# Designing an antibody Fv against a pyrrolo-quinoline quinone repeat protein

The target is a pyrrolo-quinoline quinone repeat domain-containing protein, possibly a single domain of it. The site spans strands and loops and mixes charged, polar and aromatic side chains.

Target: MVDDTVYVGSYDNSVYALDAVTGMQRWHFETDGGVVSSPAVVDGTVYVGSFDNSVYALDAVTGTQQWRFETHDSVESSPAVVDGTVYIGSNDNYVYALDTATGKQQWCFETDDEVESSPAVVDGTVYVGSHDNSVYALGDGD

Starting Fv: VH: EVQLVQSGPELKKPGASVKVSCKASGYTFTNYIMNWVRQAPGQGLEWMGWINTATGEPTYADDFKGRFVFSLDTSVSTAYLQISSLKAEDTAVYYCERESISGNWGQGTLVTVSS VL: DIQVTQSPSSLSASVGDRVTITCITSTDVFRQINWYQQKPGKVPKLLISGAKYLQPGVPSRFSGSGSGTDFTLTISSLQPEDVATYYCLQDFGLSFTFGQGTKVEIK

Predicted complex (target, then binder):
């Protein structure tokens, strides 16, 4: 039987994996900053942003880091994961599209202010708000 | 404070082996990849490859596949570069560098290969 | 592998001159270019990351620009302490690549 696990970020700089029934910690992963990003879990991998400026991919069972992608400011945005791509905003004013397997940047898009909002993906279009008072609709390749 | 402290200079004969260490402190060692960079005397910087400190998986630049081996001891937050079958052209300063936007470099390790 | 061509290989300029160093990559690296300064006998020092983000403590006369394949490092008013070799690095791919370096000297 596959156990249900809840993944949560903490201001104590860690991502916790907890048993959904008992609340017992299965693992934790320490970043170098607070974690206010809500983890996304797809195909056995946990994706999350941190105030240490990074996006992390962690093995959902073990908590082992699979990759890390560093931005130039804290990552408060919660990731959206669609079709092998992680979409996430950063307080460095960019929206990033990262390959789920490698963390390699596929593209980025500069807005005029911080991107704290969490992306939504509808029919291949990424929608994201920026503190520049705009909502952006971003397609493939741009 | 992030620090990368490398082992001291080495004087070796052709055909010998050398192992350079890079001890990290001041951060979560397994959260950042470690690069290795070579600089031969009077030459530019050459990226040799990196090691994923979380998984132990190395990636080597094409010119460094073979005699160059990256490894780790995560229990002491240390990365290693081993060079086997040393040649005169391996004479260089070898740097470890934590991949980050803050630019953290080791002090460099001079390896001299001389008959 | 992503090739990086840095130019010029050396330059000589007067104090106060504007100095421009370029890097051109063989494929789009978006803004994944870092610039380093290495003074003789010293460890390389990161000046600029992400094409344009100036490191703390680096004088404001240094700036970076560009995206895609064409990148520049500019010293708006060259100073004696800027005598060094400058390198760009692409860190977009799975295999990173340094430019060959630009040696900057005072006339």
């Amino acid at each position: 039987m596959v156990d249900d696990t809840v993944y949560v970020g903490s201001y104590d700089n860690s991502v916790y994996a907890l048993d959904a029934v008992t609340g017992m910690q299965r693992w934790h992963f320490e970043t170098d900053g607070g974690v206010v990003s809500s983890p996304a879990v797809v195909d056995g991998t946990v994706y999350v942003g941190s105030f240490d400026n990074s996006v992390y991919a962690l093995d959902a069972v073990t908590g082992t880091q699979q990759w890390r992608f560093e931005t130039h400011d804290s990552v408060e945005s919660s990731p959206a994961v669609v079709d092998g791509t992680v979409y996430i905003g950063s307080n460095d004013n960019y929206v990033y599209a990262l390959d789920t397997a490698t963390g390699k940047q596929q593209w980025c898009f500069e807005t005029d202010d911080e991107v704290e909002s969490s992306p939504a993906v509808v029919d291949g279009t990424v929608y994201v708000g920026s503190h520049d008072n705009s909502v952006y609709a971003l397609g493939d390749g741009d | 404070e992030v620090q990368l402290v490398q082992s001291g200079p080495e004087l070796k004969k052709p055909g010998a082996s050398v192992k350079v260490s890079c001890k990290a402190s001041g951060y979560t060692f397994t959260n950042y990849i470690m690069n290795w960079v070579r600089q031969a005397p009077g030459q530019g910087l050459e990226w040799m490859g990196w090691i994923n400190t979380a998984t132990g998986e190395p990636t080597y630049a094409d010119d460094f596949k073979g005699r160059f081996v990256f490894s780790l001891d995560t229990s002491v937050s240390t990365a290693y570069l081993q060079i086997s079958s040393l040649k005169a052209e391996d004479t260089a300063v070898y740097y470890c560098e934590r991949e980050s936007i803050s630019g953290n470099w080791g002090q460099g390790t001079l390896v001299t290969v001389s008959s | 592998d992503i090739q990086v061509t840095q130019s010029p290989s050396s330059l000589s300029a007067s104090v106060g001159d504007r100095v421009t160093i370029t890097c051109i990559t063989s494929t789009d690296v978006f803004r994944q270019i870092n610039w380093y300064q290495q003074k003789p006998g010293k460890v390389p020092k990161l000046l600029i990351s992400g094409a344009k983000y100036l490191q703390p403590g680096v004088p404001s006369r240094f700036s970076g620009s560009g995206s895609g394949t064409d990148f520049t490092l500019t010293i708006s008013s060259l100073q004696p302490e800027d005598v060094a070799t400058y390198y760009c690095l692409q860190d977009f791919g799975l295999s990173f690549t340094f430019g060959q370096g630009t040696k900057v000297e005072i006339k």

All structures, and all gains or losses in binding, are computed rather than measured. Numbering runs sequentially along each chain. Each step mutates the baseline, meaning the best design so far.

## Step 1: heavy-chain N31R + light-chain D91L + S95Y

For binding to the target, N31R + D91L + S95Y is predicted to be highly beneficial, and it becomes the baseline. Heavy-chain Arg31 keeps the asparagine's hydrogen bonds to target Glu30, Gln65 and Arg68, and its longer, positive side chain adds a salt bridge to Asp32. Neither light-chain position holds a steady contact before or after. The bridge plausibly helps, though the three mutations are not separated here.

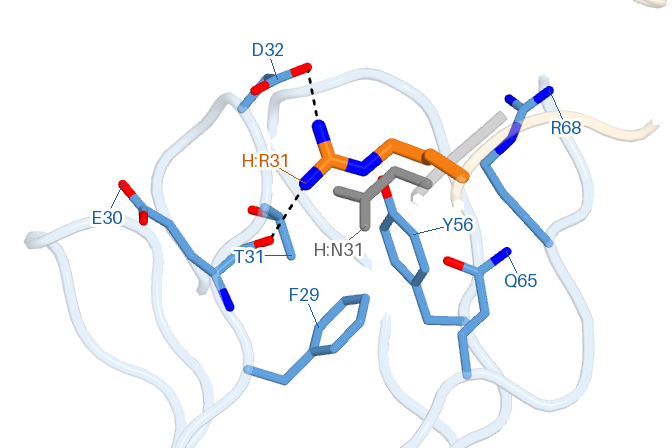
Heavy-chain N31R, old side chain gray and new orange, with target Glu30, Asp32, Tyr56 and Arg68 in blue. In every panel, a dashed line is a polar contact in that particular model; the text follows the consensus of the predictions, so the two can differ.

## Step 2: heavy-chain S100R + light-chain L94M

As a variant of the baseline, S100R + L94M is a much weaker predicted binder. Heavy-chain Ser100 only grazes target Glu70, and light-chain Leu94 rests against target Thr102. The variant cannot be placed reliably, so the cause is unclear, but a nearby acid evidently does not guarantee a gain from arginine.

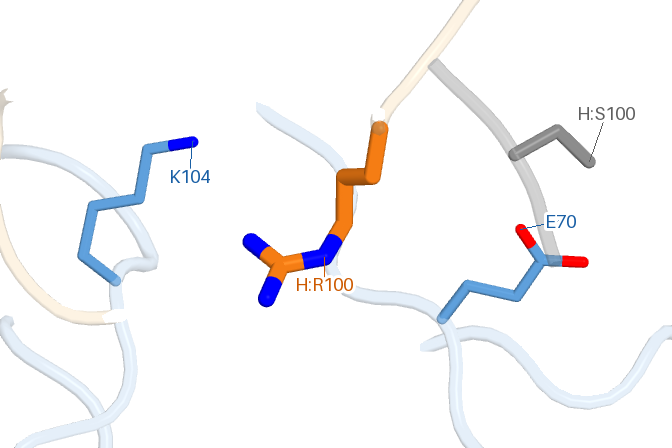
Heavy-chain S100R overlaid on the earlier pose, near target Glu70 and Lys104.

## Step 3: light-chain S49L

For the S49L variant, modelled binding deteriorates sharply. Ser49, a framework residue, hydrogen-bonds to target His72. No dependable pose emerges with leucine, whose extra bulk or lack of a hydroxyl may be responsible.

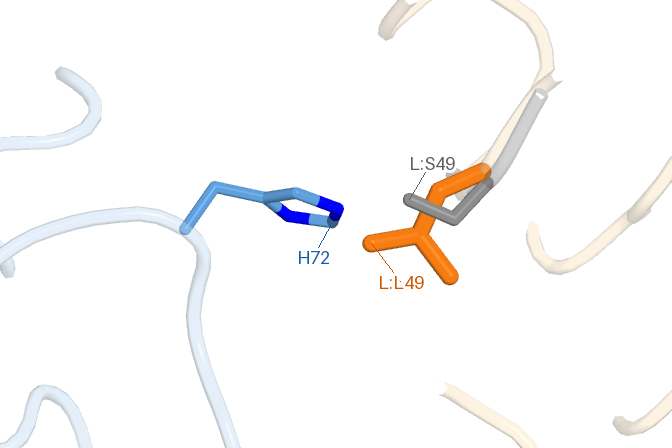
Light-chain S49L overlaid on the earlier pose, beside target His72.

## Step 4: heavy-chain I101R + light-chain F30Q

With I101R + F30Q, the direction of predicted binding is steeply downward. Heavy-chain Ile101 lies against target Glu70 and His72, and light-chain Phe30 against target Gln106 and Trp107. Polar replacements may spoil this packing, although the variant's own contacts are uncertain.

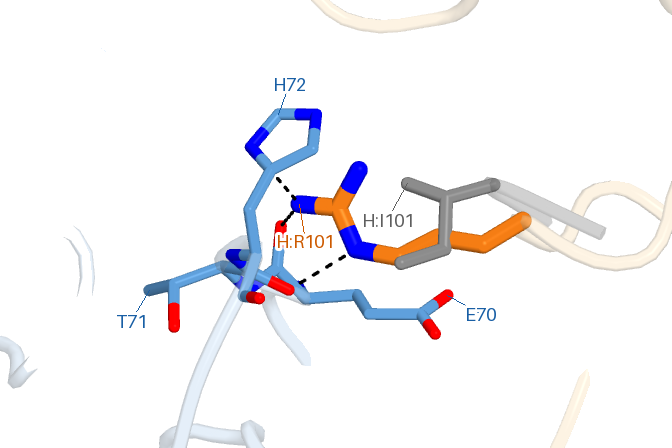
Heavy-chain I101R with target Glu70, Thr71 and His72.

## Step 5: heavy-chain N52Y

N52Y is predicted to be very harmful to binding. The small amide of Asn52 hydrogen-bonds to the backbone of target Gln66. A tyrosine ring may be too large to substitute, but there is no trustworthy pose to confirm it.

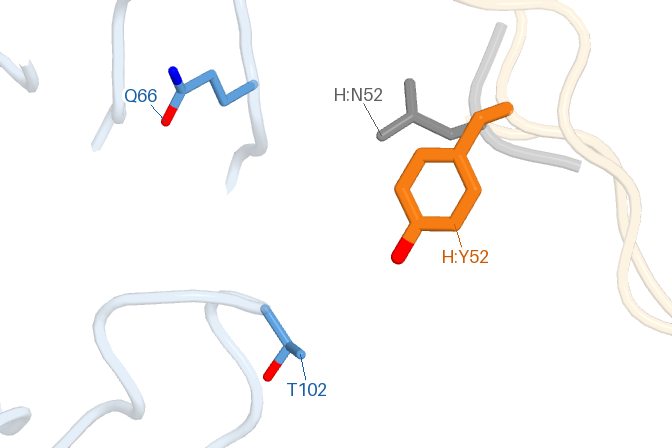
Heavy-chain N52Y with target Gln66 and Thr102.

## Step 6: heavy-chain I101H + light-chain F30N

I101H + F30N is expected to bind far more weakly than the baseline, and its placement is unresolved. As in step 4, the hydrophobic side chains facing target His72 and Trp107 give way to more polar ones. At least one of these positions probably needs nonpolar packing.

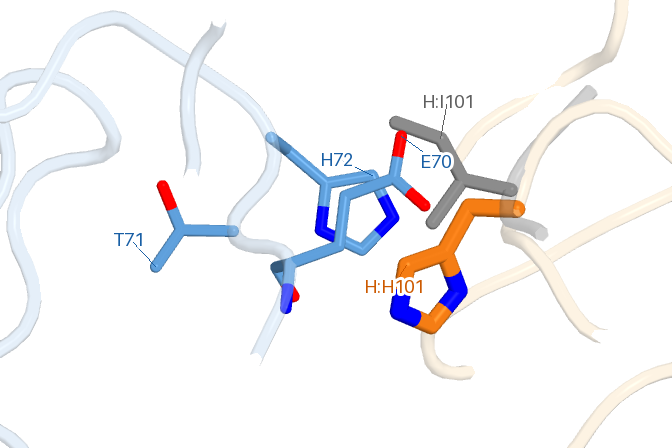
Heavy-chain I101H overlaid on the earlier pose, near target Glu70, Thr71 and His72.

## Step 7: heavy-chain R31Y + A54R

For the R31Y + A54R variant, computed binding deteriorates greatly. Tyrosine lacks the charge that pairs Arg31 with target Asp32, and arginine adds bulk where little Ala54 meets target Gln65. Either could be costly, and the modelled complex is too uncertain to say which.

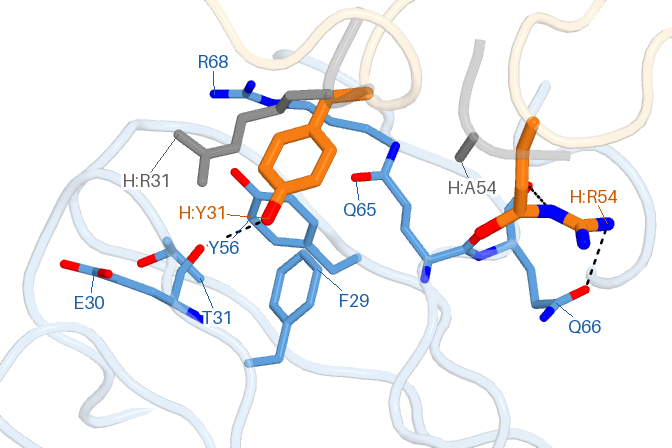
Heavy-chain R31Y + A54R with target Glu30, Tyr56, Gln65 and Arg68.

## Step 8: heavy-chain I101V + light-chain F96Y

With I101V + F96Y, predicted binding moves upward, and both mutations join the baseline. Heavy-chain Val101, smaller but still branched and nonpolar, preserves the backbone hydrogen bond to target Glu70 and the packing against Glu70 and His72. Light-chain Phe96 only brushes target Lys104, whereas tyrosine, with its added hydroxyl, hydrogen-bonds to it. That bond may contribute, though neither mutation is tested alone.

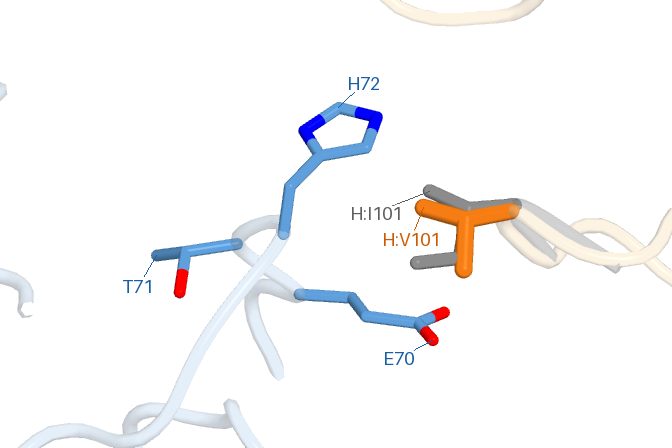
Heavy-chain I101V with target Glu70, Thr71 and His72.

## Step 9: heavy-chain Y32F + A54R + light-chain R31K

For predicted binding, Y32F + A54R + R31K is severely harmful. In the baseline, heavy-chain Tyr32 leans on target Arg68, and light-chain Arg31 hydrogen-bonds to target Tyr94. Their replacements are conservative, while A54R again puts a long side chain by target Gln65. Without a credible pose, none can be singled out.

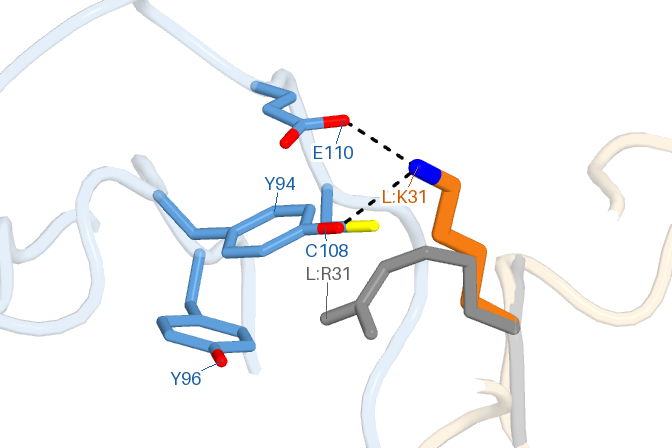
Light-chain R31K with target Tyr94, Tyr96, Cys108 and Glu110.

## Step 10: heavy-chain R31Y + I33Q + N52D

R31Y + I33Q + N52D is modelled as a much weaker binder. Tyr31 settles against target Phe29 and Gln65 but forfeits the salt bridge to Asp32. Asp52, lacking asparagine's amide donor, loses the hydrogen bond to the target Gln66 backbone. Position 33 hardly reaches target Lys104 either way. The lost polar contacts are the likeliest explanation.

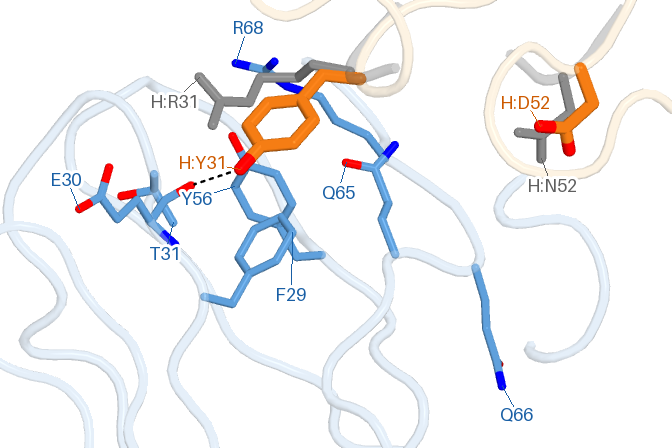
Heavy-chain R31Y + N52D with target Phe29, Gln65, Gln66 and Arg68.

## Step 11: light-chain Y53N

For the Y53N variant, binding is expected to deteriorate drastically. The Tyr53 ring sits against target His72, and asparagine is probably too small to supply that surface. Where the variant would dock remains unclear.

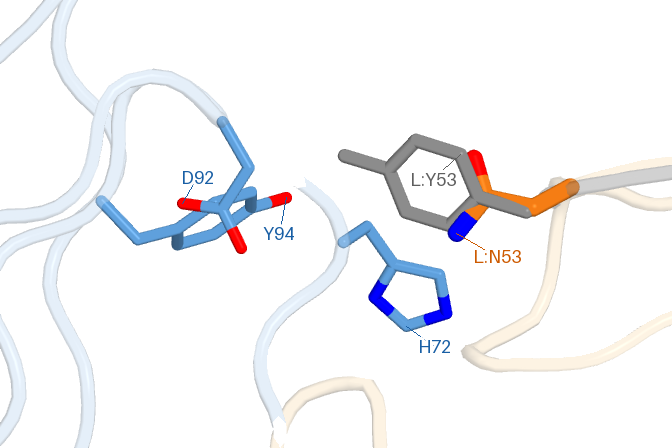
Light-chain Y53N overlaid on the earlier pose, near target His72, Asp92 and Tyr94.

## Step 12: heavy-chain R31I

R31I sends computed binding sharply downward. Isoleucine retains only the backbone hydrogen bond to target Gln65. Gone are the salt bridge to target Asp32, the hydrogen bond to Glu30 and the packing against Thr31, Tyr56 and Arg68. This single mutation isolates the value of Arg31 and suggests that both its reach and its charge matter.

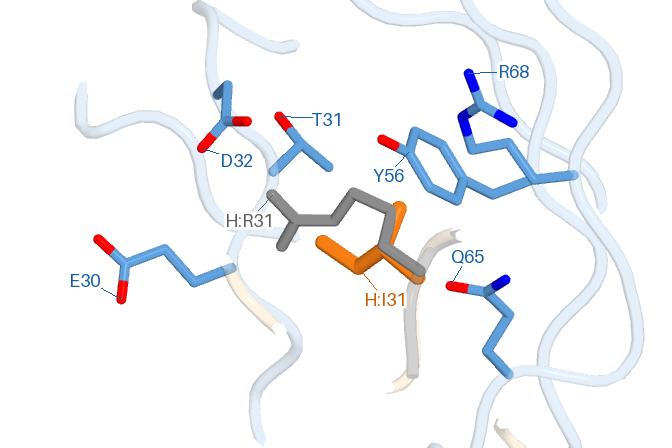
Heavy-chain R31I with target Glu30, Asp32, Tyr56 and Gln65.

## Step 13: light-chain Q32A

For binding to the target, Q32A is predicted to be essentially inconsequential, and the baseline keeps glutamine. Alanine gives up the contact with target Gln105, while neighboring light-chain Arg31 gains a salt bridge to target Asp92 and hydrogen bonds to target His72 and Tyr96. These gains may offset the loss, or Gln32 may simply contribute little.

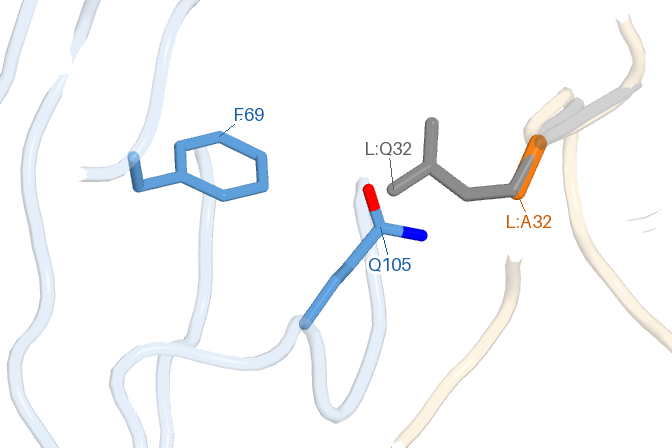
Light-chain Q32A with target Phe69 and Gln105.

## Step 14: light-chain R31H

As a variant of the baseline, R31H is a stronger predicted binder, and it is carried forward. Arginine touches and hydrogen-bonds to target Tyr94. Histidine nestles against both target Tyr94 and Tyr96 and hydrogen-bonds to the latter. A compact polar ring seems to suit this aromatic pair better than a long, flexible cation.

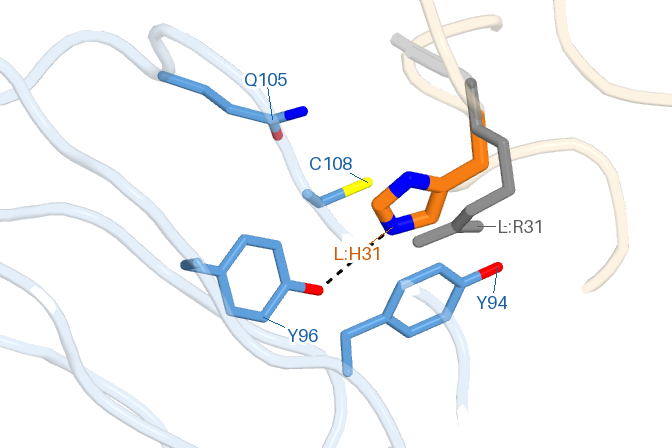
Light-chain R31H with target Tyr94, Tyr96, Gln105 and Cys108.

## Step 15: heavy-chain S100T + light-chain F30H + H31L

For the S100T + F30H + H31L variant, modelled binding deteriorates. Heavy-chain Thr100 gains a hydrogen bond to target Glu70, and light-chain His30 bonds to target Gln105 and Gln106 while staying against Trp107. Light-chain Leu31 meets target Tyr94 and Cys108 but loses hold of target Tyr96. That loss, or the more polar ring at position 30, may outweigh the new bonds.

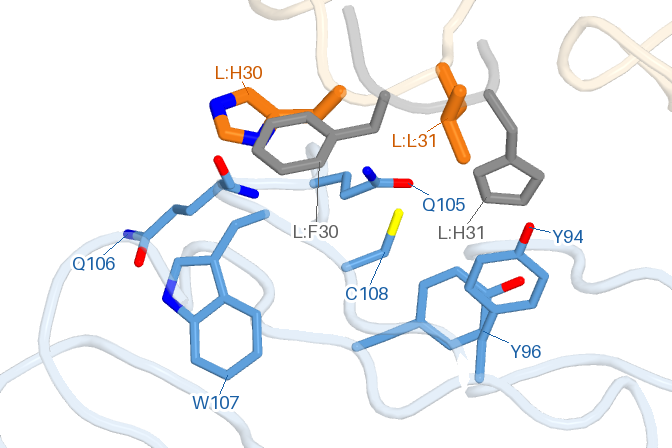
Light-chain F30H + H31L with target Tyr94, Tyr96, Gln106 and Trp107.

## Step 16: heavy-chain Y32P + light-chain Y53K

With Y32P + Y53K, predicted binding heads steeply downward, and no convincing pose remains. Heavy-chain Tyr32 contacts target Arg68, while light-chain Tyr53 lies on target His72 and hydrogen-bonds to the Asp92 backbone. Both rings are removed, and proline may also distort its loop.

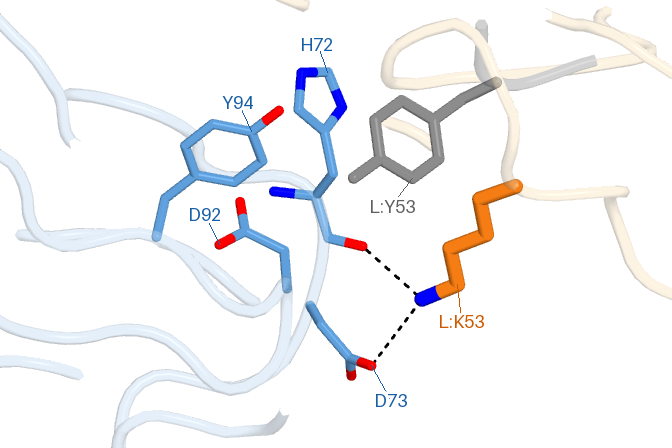
Light-chain Y53K with target His72, Asp73, Asp92 and Tyr94.

## Step 17: light-chain S49L

On the updated baseline, S49L is again predicted to be very harmful to binding, with no reliable placement. Ser49 still hydrogen-bonds to target His72 in the baseline, so the apparent preference for a small polar residue survives the intervening mutations.

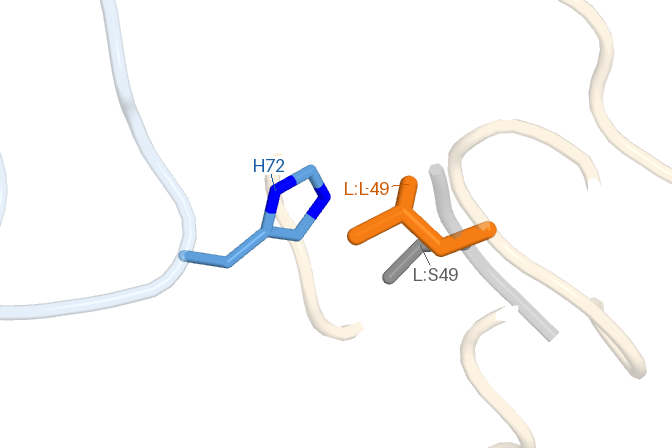
Light-chain S49L overlaid on the preceding baseline's pose, beside target His72.

## The resulting design

The best design is that of step 14, combining heavy-chain N31R + I101V with light-chain R31H + D91L + S95Y + F96Y. It is predicted to bind far better than the starting Fv, and its interface is modelled with confidence.

Final Fv: VH: EVQLVQSGPELKKPGASVKVSCKASGYTFTRYIMNWVRQAPGQGLEWMGWINTATGEPTYADDFKGRFVFSLDTSVSTAYLQISSLKAEDTAVYYCERESVSGNWGQGTLVTVSS VL: DIQVTQSPSSLSASVGDRVTITCITSTDVFHQINWYQQKPGKVPKLLISGAKYLQPGVPSRFSGSGSGTDFTLTISSLQPEDVATYYCLQLFGLYYTFGQGTKVEIK

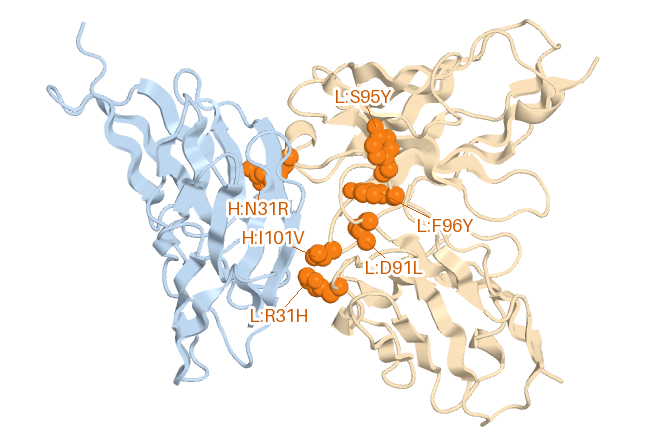
The final complex, target pale blue and binder pale orange, with side chains that differ from the start as orange spheres.

## What this target wants from a binder

The predictions most clearly favor arginine at heavy-chain 31, reaching target Asp32, and histidine at light-chain 31, against target Tyr94 and Tyr96. They also favor small polar Ser49 and aromatic Tyr53 of the light chain around target His72, and the amide of heavy-chain Asn52 at the target Gln66 backbone.

Less directly, combined mutations support a branched nonpolar residue at heavy-chain 101, phenylalanine at light-chain 30 against target Trp107, and tyrosine at light-chain 96 toward target Lys104.

The predictions argue against added bulk at light-chain 49 or heavy-chain 52, uncharged replacements for heavy-chain Arg31, and probably arginine at heavy-chain 54. They also disfavor making heavy-chain 101 and light-chain 30 polar together, and suggest that extra hydrogen bonds need not repay the loss of an existing contact.